Target, translation initiation factor IF-2 subunit beta from a Micrarchaeota archaeon: MSSANYEALLTRVKEKHSVKTSSGERFEAPVFIIALVGSKTFIKNFEEVAEKLRRPKEFLAKFLFKELATPGALQGRELILHAKLQPRLMQEKLASFITRMVMCKECGKPDTHLEHGGRHVEFIVCEACGARRPAL

Starting nanobody, numbered sequentially: QVQLVESGGGLVQAGGSLRLSCAASGSVSSINEMGWYRQAPGKQREVVATSWIDGSTFYADSVKGRFTISRDNDKNTVDLQMNNLKPEDTADYYCRALIRSGLFLWEAYWGQGTQVTVSS

Modelled complex:
Amino acid sequence: MSSANYEALLTRVKEKHSVKTSSGERFEAPVFIIALVGSKTFIKNFEEVAEKLRRPKEFLAKFLFKELATPGALQGRELILHAKLQPRLMQEKLASFITRMVMCKECGKPDTHLEHGGRHVEFIVCEACGARRPAL
Amino acid sequence: QVQLVESGGGLVQAGGSLRLSCAASGSVSSINEMGWYRQAPGKQREVVATSWIDGSTFYADSVKGRFTISRDNDKNTVDLQMNNLKPEDTADYYCRALIRSGLFLWEAYWGQGTQVTVSS
Repeated sequence: MSSANYEALLTRVKEKHSVKTSSGERFEAPVFIIALVGSKTFIKNFEEVAEKLRRPKEFLAKFLFKELATPGALQGRELILHAKLQPRLMQEKLASFITRMVMCKECGKPDTHLEHGGRHVEFIVCEACGARRPAL
Repeated sequence: QVQLVESGGGLVQAGGSLRLSCAASGSVSSINEMGWYRQAPGKQREVVATSWIDGSTFYADSVKGRFTISRDNDKNTVDLQMNNLKPEDTADYYCRALIRSGLFLWEAYWGQGTQVTVSS
């Protein structure tokens, strides 16, 4: 692979991930794109949001099902919730997810990922300071 | 914008106590985290203690059991009670607030600092 192809690839990746991560000063989080269709709520960009937060989409979906007390299903890139939910509520639940499951509690930076620690045990691991905590 | 003002620093004998206070003002409708950091001469700034909107807290190992962080969400203040101070605690102490601006922007703000000097 030529260096020109590698650099072009890196540029395309950066453009796809418009969310800026900083060393703790400024963080532009993704937002949900919500459609209400009949008695259901669709999160149109669900997979993109999970990817930008570096979380498996199943992990984010499980959080929402619990927090909204509402069943749903992953379908393609979307999450479908089996209730008519206000978009403002959905955005606030995303912010709560970021606070509880993304932000490092030690250094205050969003640069974290999930590591599997065993049966039903997952850890939030900070890439900036190395802190680890259970994902509860 | 947001302003953070620290107070309570000063000179104290080893074994003594100080209480730092930080007040946030301005556009402060959604403060996700407030915390205390310190920087000794020639060293990097380090976390001392943090208090989060979900009720969780963190303390650096070097201060655990001696320092207590407390947050008042109505006044937008965070205090640091520092007991059994040691010369190693000598530093400039900075307040930090992580504020959610709108739906997608999270920004950290810093105070100007307050000096704590612990004499032996």

All structures and binding effects here are computed and have yet to be checked by experiment.

## Round 1: Asn32Leu + Glu33Met

In CDR1, Asn32 hydrogen-bonds to target Thr99, while Glu33 has no steady partner. The predicted affinity of the double mutant exceeds that of the starting design, so both mutations are kept. Leu32 only grazes target Thr99, and Met33 target Gly108. The benefit may be indirect, since binder Arg96 gains a hydrogen bond to the target's Cys107 backbone and binder Leu98 now packs against target Met103.

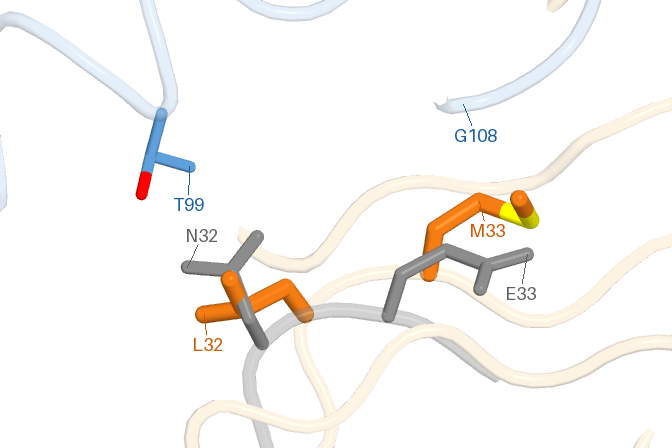
Asn32Leu + Glu33Met near target Thr99 and Gly108, with old side chains gray, new ones orange and target residues blue. In every panel, a dashed line is a polar contact in that particular model; the text counts only contacts that most of the models share.

## Round 2: Leu32Phe + Arg100Tyr

Leu32 brushes target Thr99, and CDR3's Arg100 forms a salt bridge with target Glu92. The pair leaves the modelled hold on the target much looser than in the best design so far. Phe32 packs against Thr99, but Tyr100 hardly reaches target Ala95. Losing the charge pair may contribute, as may the loss of binder Trp52's hydrogen bond to the target's Lys105 backbone.

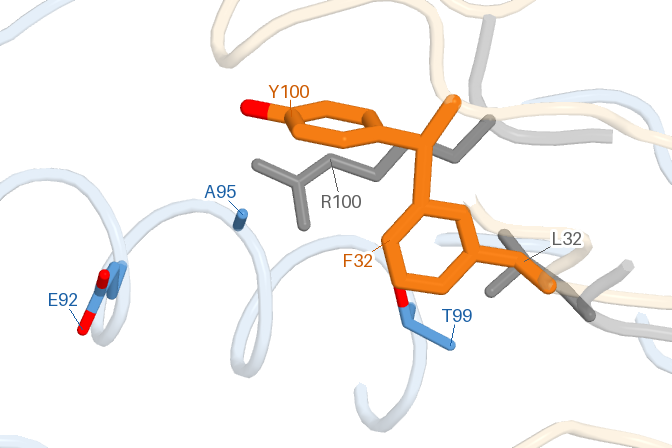
Arg100Tyr + Leu32Phe with target Glu92, Ala95 and Thr99.

## Round 3: Leu98Tyr + Phe104Tyr

In CDR3, Leu98 rests on target Met103, while Phe104 contacts target Val31 and Gln91 and pairs backbones with Ala29. Predicted binding outlook: likely negative. Tyr98 adds contact with target Gly108, whereas Tyr104 loses Gln91. Either new hydroxyl may be poorly accommodated, as neither finds a hydrogen bond to the target.

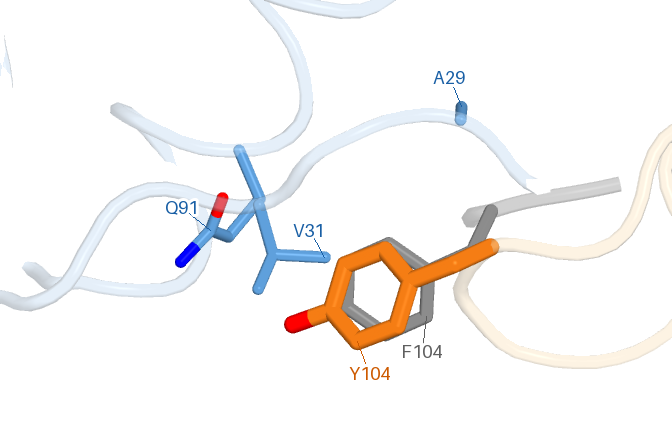
Phe104Tyr with target Ala29, Val31 and Gln91.

## Round 4: Arg96Thr + Arg100Gly

CDR3's Arg96 forms a salt bridge with target Glu25 and bonds to the Cys107 backbone, while binder Arg100 pairs with target Glu92. In terms of predicted binding, this is a large step backward from the best design so far. Neither replacement makes a steady contact, probably because both lack the reach and charge to engage the glutamates.

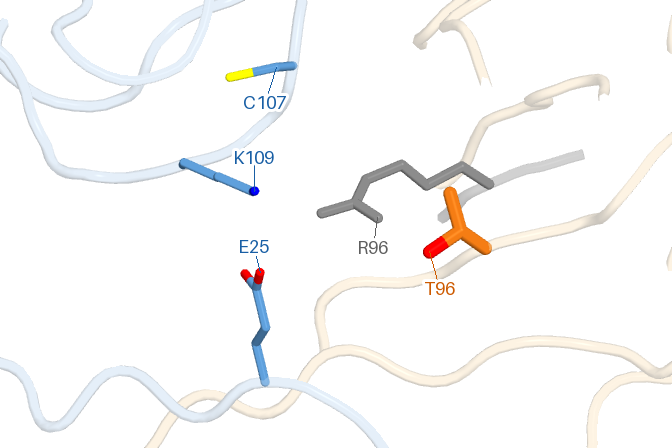
Arg96Thr with target Glu25, Cys107 and Lys109.

## Round 5: Leu32Phe + Trp106Phe

Leu32 skims target Thr99. CDR3's Trp106 pairs backbones with target Phe27 and packs against it, Ala29, Ala95 and Ile98. The computed affinity trails that of the best design so far. Phe32 contacts target Thr99 and Met103, and Phe106 keeps the backbone bond but trades Ala95 for Thr99. The smaller ring may fill this hydrophobic patch less well, though Phe32 could share the blame.

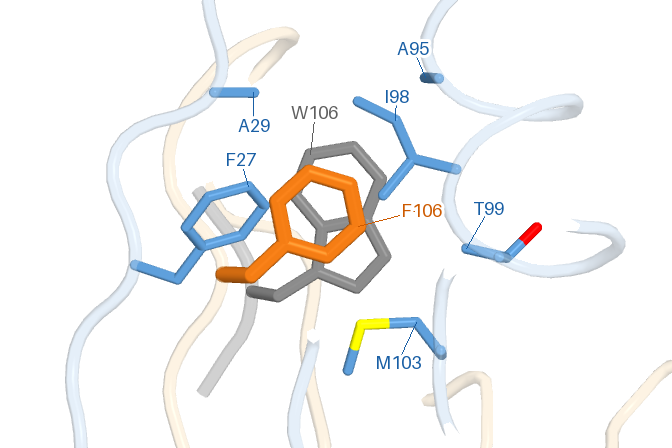
Trp106Phe with target Phe27, Ala29, Ala95, Ile98, Thr99 and Met103.

## Round 6: Leu32Phe + Asp54Thr

Leu32 lightly touches target Thr99, and CDR2's Asp54 forms a salt bridge with target Lys105. These mutations leave the predicted hold far looser. The binder cannot be placed reliably, so its new contacts are unknown. Threonine cannot supply the lost charge, but Phe32 is also common to three weaker designs.

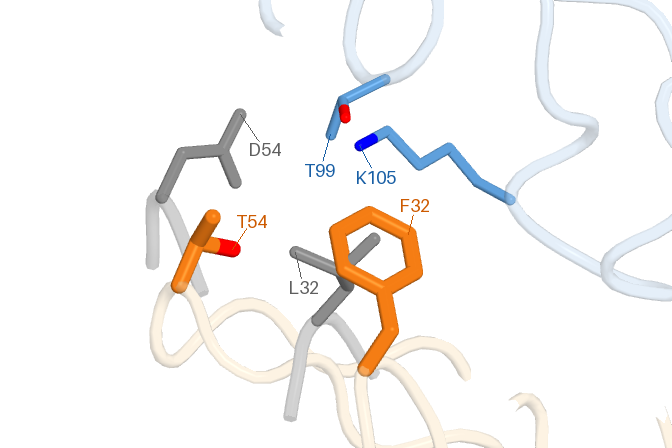
Leu32Phe + Asp54Thr with target Thr99 and Lys105.

## Round 7: Asp54Glu + Phe58Gly

In CDR2, Asp54 pairs with target Lys105 and Phe58 lies against target Glu106. Computed binding outlook: likely negative. Glu54 preserves the salt bridge, but Gly58 makes no lasting contact, and binder Thr50 loses its bond to the Lys105 backbone. Removing the aromatic ring seems the likelier cost.

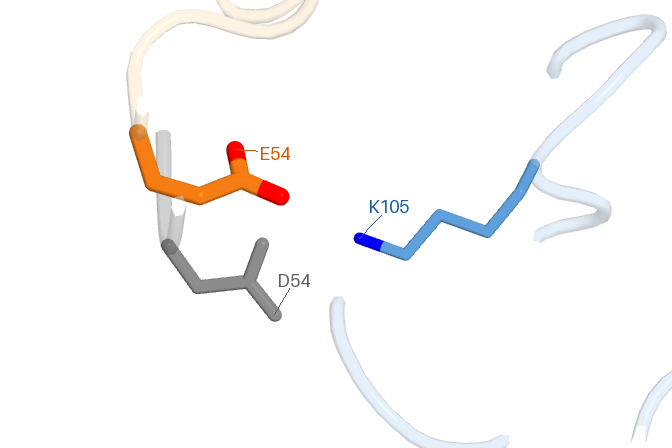
Asp54Glu with target Lys105.

## Round 8: Leu105Asn + Ala108Trp

In CDR3, Leu105 packs against target Arg26 and Glu28, and Ala108 pairs backbones with target Glu25. For predicted binding, the pair is neither a clear gain nor a clear loss, and it is not kept. Asn105 hydrogen-bonds to Arg26, and Trp108 spreads over target Glu25 to Phe27, Met103, Gly108 and Pro110. Binder Arg96 loses its salt bridge to Glu25, which may cancel the added packing.

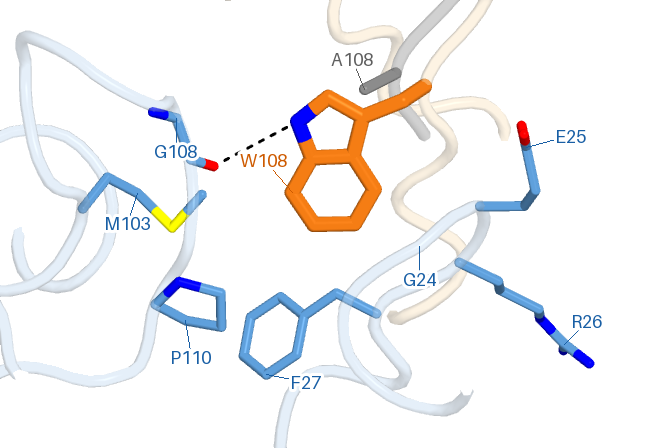
Ala108Trp with target Gly24 to Phe27, Met103, Gly108 and Pro110.

## Round 9: Leu98Thr + Trp106Phe

Leu98 contacts target Met103, and Trp106 occupies the patch around target Phe27 and Ile98. The modelled affinity falls below that of the best design so far. Thr98 scarcely reaches target Met103 and Gly108, while Phe106 retains all the tryptophan's partners. Both side chains shrink, so less buried hydrophobic surface is a plausible cause.

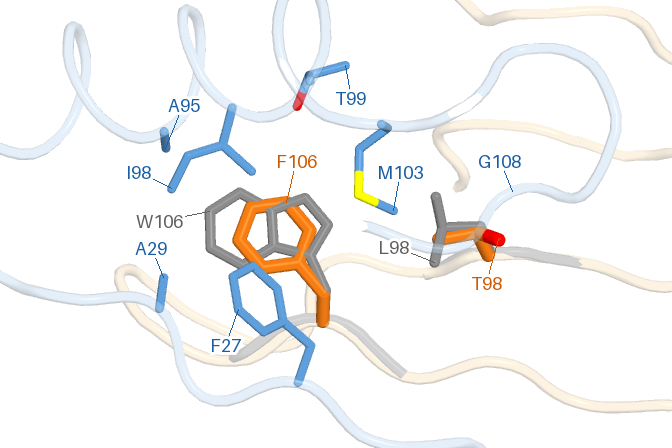
Trp106Phe + Leu98Thr, with the old binder overlaid on the new pose, near target Phe27, Ala95, Ile98 and Met103.

## Round 10: Met33Tyr + Leu105Tyr

Met33 grazes target Gly108, and Leu105 lies across target Arg26 and Glu28. The two tyrosines leave the expected hold much looser. Tyr33 packs against target Cys107 and Gly108, and Tyr105 adds a hydrogen bond to Glu28. However, binder Tyr37 switches its bond from the target's Glu106 backbone to Cys107, and binder Arg100 loses its salt bridge. Bulk at position 33 may be shifting the pose.

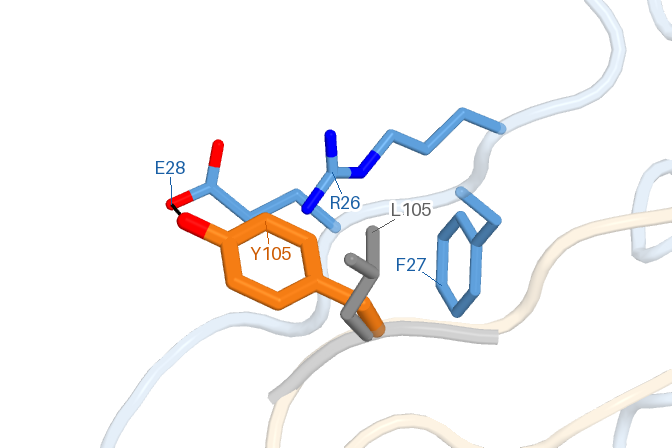
Leu105Tyr with target Arg26, Phe27 and Glu28.

## Round 11: Leu103Val + Leu105Ser

CDR3's Leu103 packs against target Gln91 and Glu92, and Leu105 against target Arg26 and Glu28. Predicted binding outlook: likely negative. Ser105 hydrogen-bonds to Arg26 and still touches Glu28, but Val103 has no steady contact. Valine may be too short to reach the target's helix, where binder Arg100 and Trp106 also lose contacts.

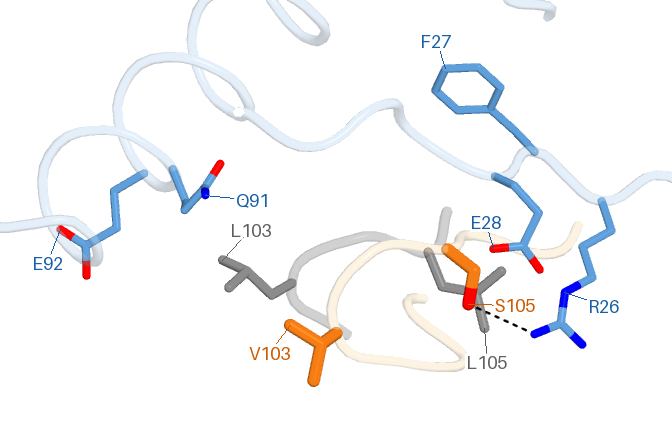
Leu105Ser + Leu103Val with target Arg26 to Glu28, Gln91 and Glu92.

## Round 12: Asp54Glu + Phe104Tyr

Asp54 pairs with target Lys105, and Phe104 contacts target Ala29, Val31 and Gln91. In terms of modelled binding, the pair is about level with the best design so far, and it is not kept. Glu54 holds the salt bridge and adds contact with target Arg100, while Tyr104 again loses Gln91. Both appear tolerated, which points toward Leu98Tyr and Phe58Gly as the costs in rounds 3 and 7.

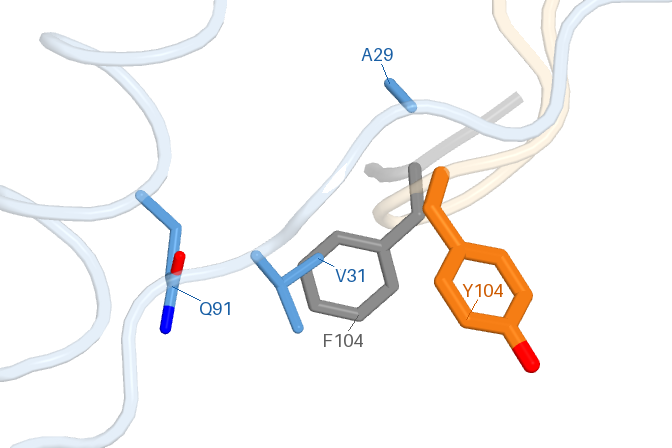
Phe104Tyr with target Ala29, Val31 and Gln91.

## Round 13: Phe104Leu + Leu105Tyr

Phe104 sits against target Val31 and Gln91, and Leu105 against target Arg26 and Glu28. The predicted affinity exceeds that of the best design so far, and both mutations carry forward. Leu104 keeps the backbone bond to target Ala29 and packs against Ala29, Val31, Leu94 and Ala95, suggesting that a branched side chain fits better between strand and helix. Tyr105 covers target Arg26 to Glu28 and hydrogen-bonds to Arg26. The gain comes despite binder Arg100 losing its salt bridge, and it casts further suspicion on Met33Tyr in round 10.

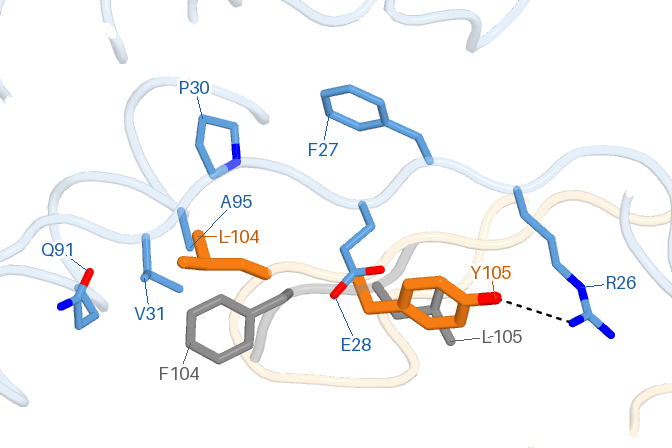
Phe104Leu + Leu105Tyr with target Arg26 to Glu28, Pro30, Val31, Gln91 and Ala95.

## Round 14: Leu32Pro + Tyr105Arg

Leu32 brushes target Thr99, and Tyr105 spans target Arg26 to Glu28. The pair leaves the computed hold tighter, and both mutations are kept. Arg105 forms a salt bridge with Glu28, and binder Trp52 gains packing against target Thr99, Met103 and Cys104. Pro32 still hardly touches the target but might stiffen CDR1, so either mutation could be responsible.

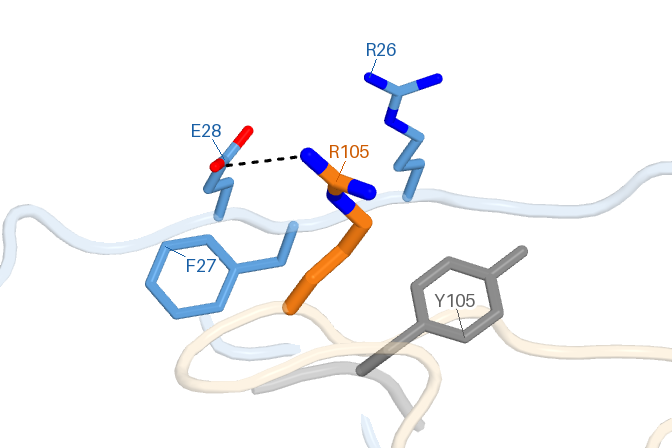
Tyr105Arg with target Arg26, Phe27 and Glu28.

## Round 15: Met33Gln + Arg105Thr

Met33 skims target Gly108, and Arg105 pairs with target Glu28. Predicted binding outlook: likely strongly negative. Thr105 contacts only target Arg26, and Gln33 grazes target Cys107 and Gly108. Binder Ser56 loses its bond to target Lys105, and binder Tyr37 switches partners as in round 10. The lost salt bridge and a disturbed fit around position 33 may both contribute.

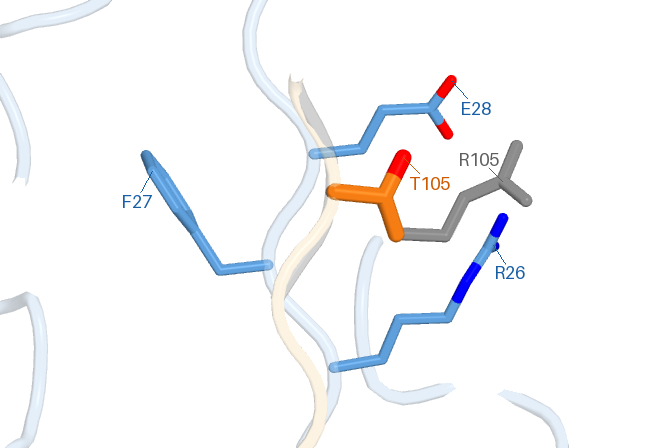
Arg105Thr with target Arg26, Phe27 and Glu28.

## What the predictions favor

The best design comes from round 14 and carries Asn32Pro + Glu33Met + Phe104Leu + Leu105Arg. It is predicted to bind far better than the starting nanobody, with a confidently modelled interface.

Final sequence: QVQLVESGGGLVQAGGSLRLSCAASGSVSSIPMMGWYRQAPGKQREVVATSWIDGSTFYADSVKGRFTISRDNDKNTVDLQMNNLKPEDTADYYCRALIRSGLLRWEAYWGQGTQVTVSS

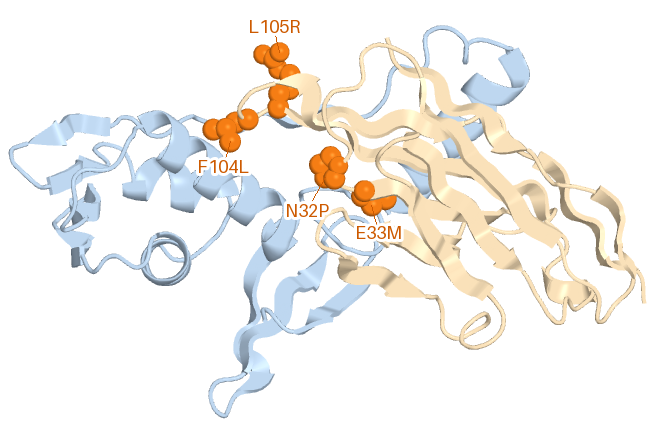
The final complex, with the target pale blue, the binder pale orange and side chains that differ from the start as orange spheres.

Because mutations came in pairs, individual preferences remain inferences. The predictions favor a CDR3 that pairs its backbone with the target's Gly24 to Ala29 stretch through binder positions 104, 106 and 108. Binder Leu104 and Trp106 fill the hydrophobic space between that strand and the helix bearing Leu94, Ala95 and Ile98. Binder Leu98 and Leu103 add packing against target Met103 and Gln91, and arginines at binder positions 96, 100 and 105 meet target Glu25, Glu92 and Glu28.

The target's Met103 to Gly108 loop appears to want aromatic packing from binder Trp52 and Phe58. Its Lys105 takes hydrogen bonds from binder Thr50, Trp52 and Ser56, and a salt bridge from an acidic residue at 54. In CDR1, the predictions favor proline or leucine at 32 and methionine at 33.

They argue against phenylalanine at 32, tyrosine or glutamine at 33, tyrosine at 98, removing the paired charges, and shrinking the side chains at 58, 98, 103 or 106. Extra contacts alone, as with binder Trp108, need not improve predicted binding.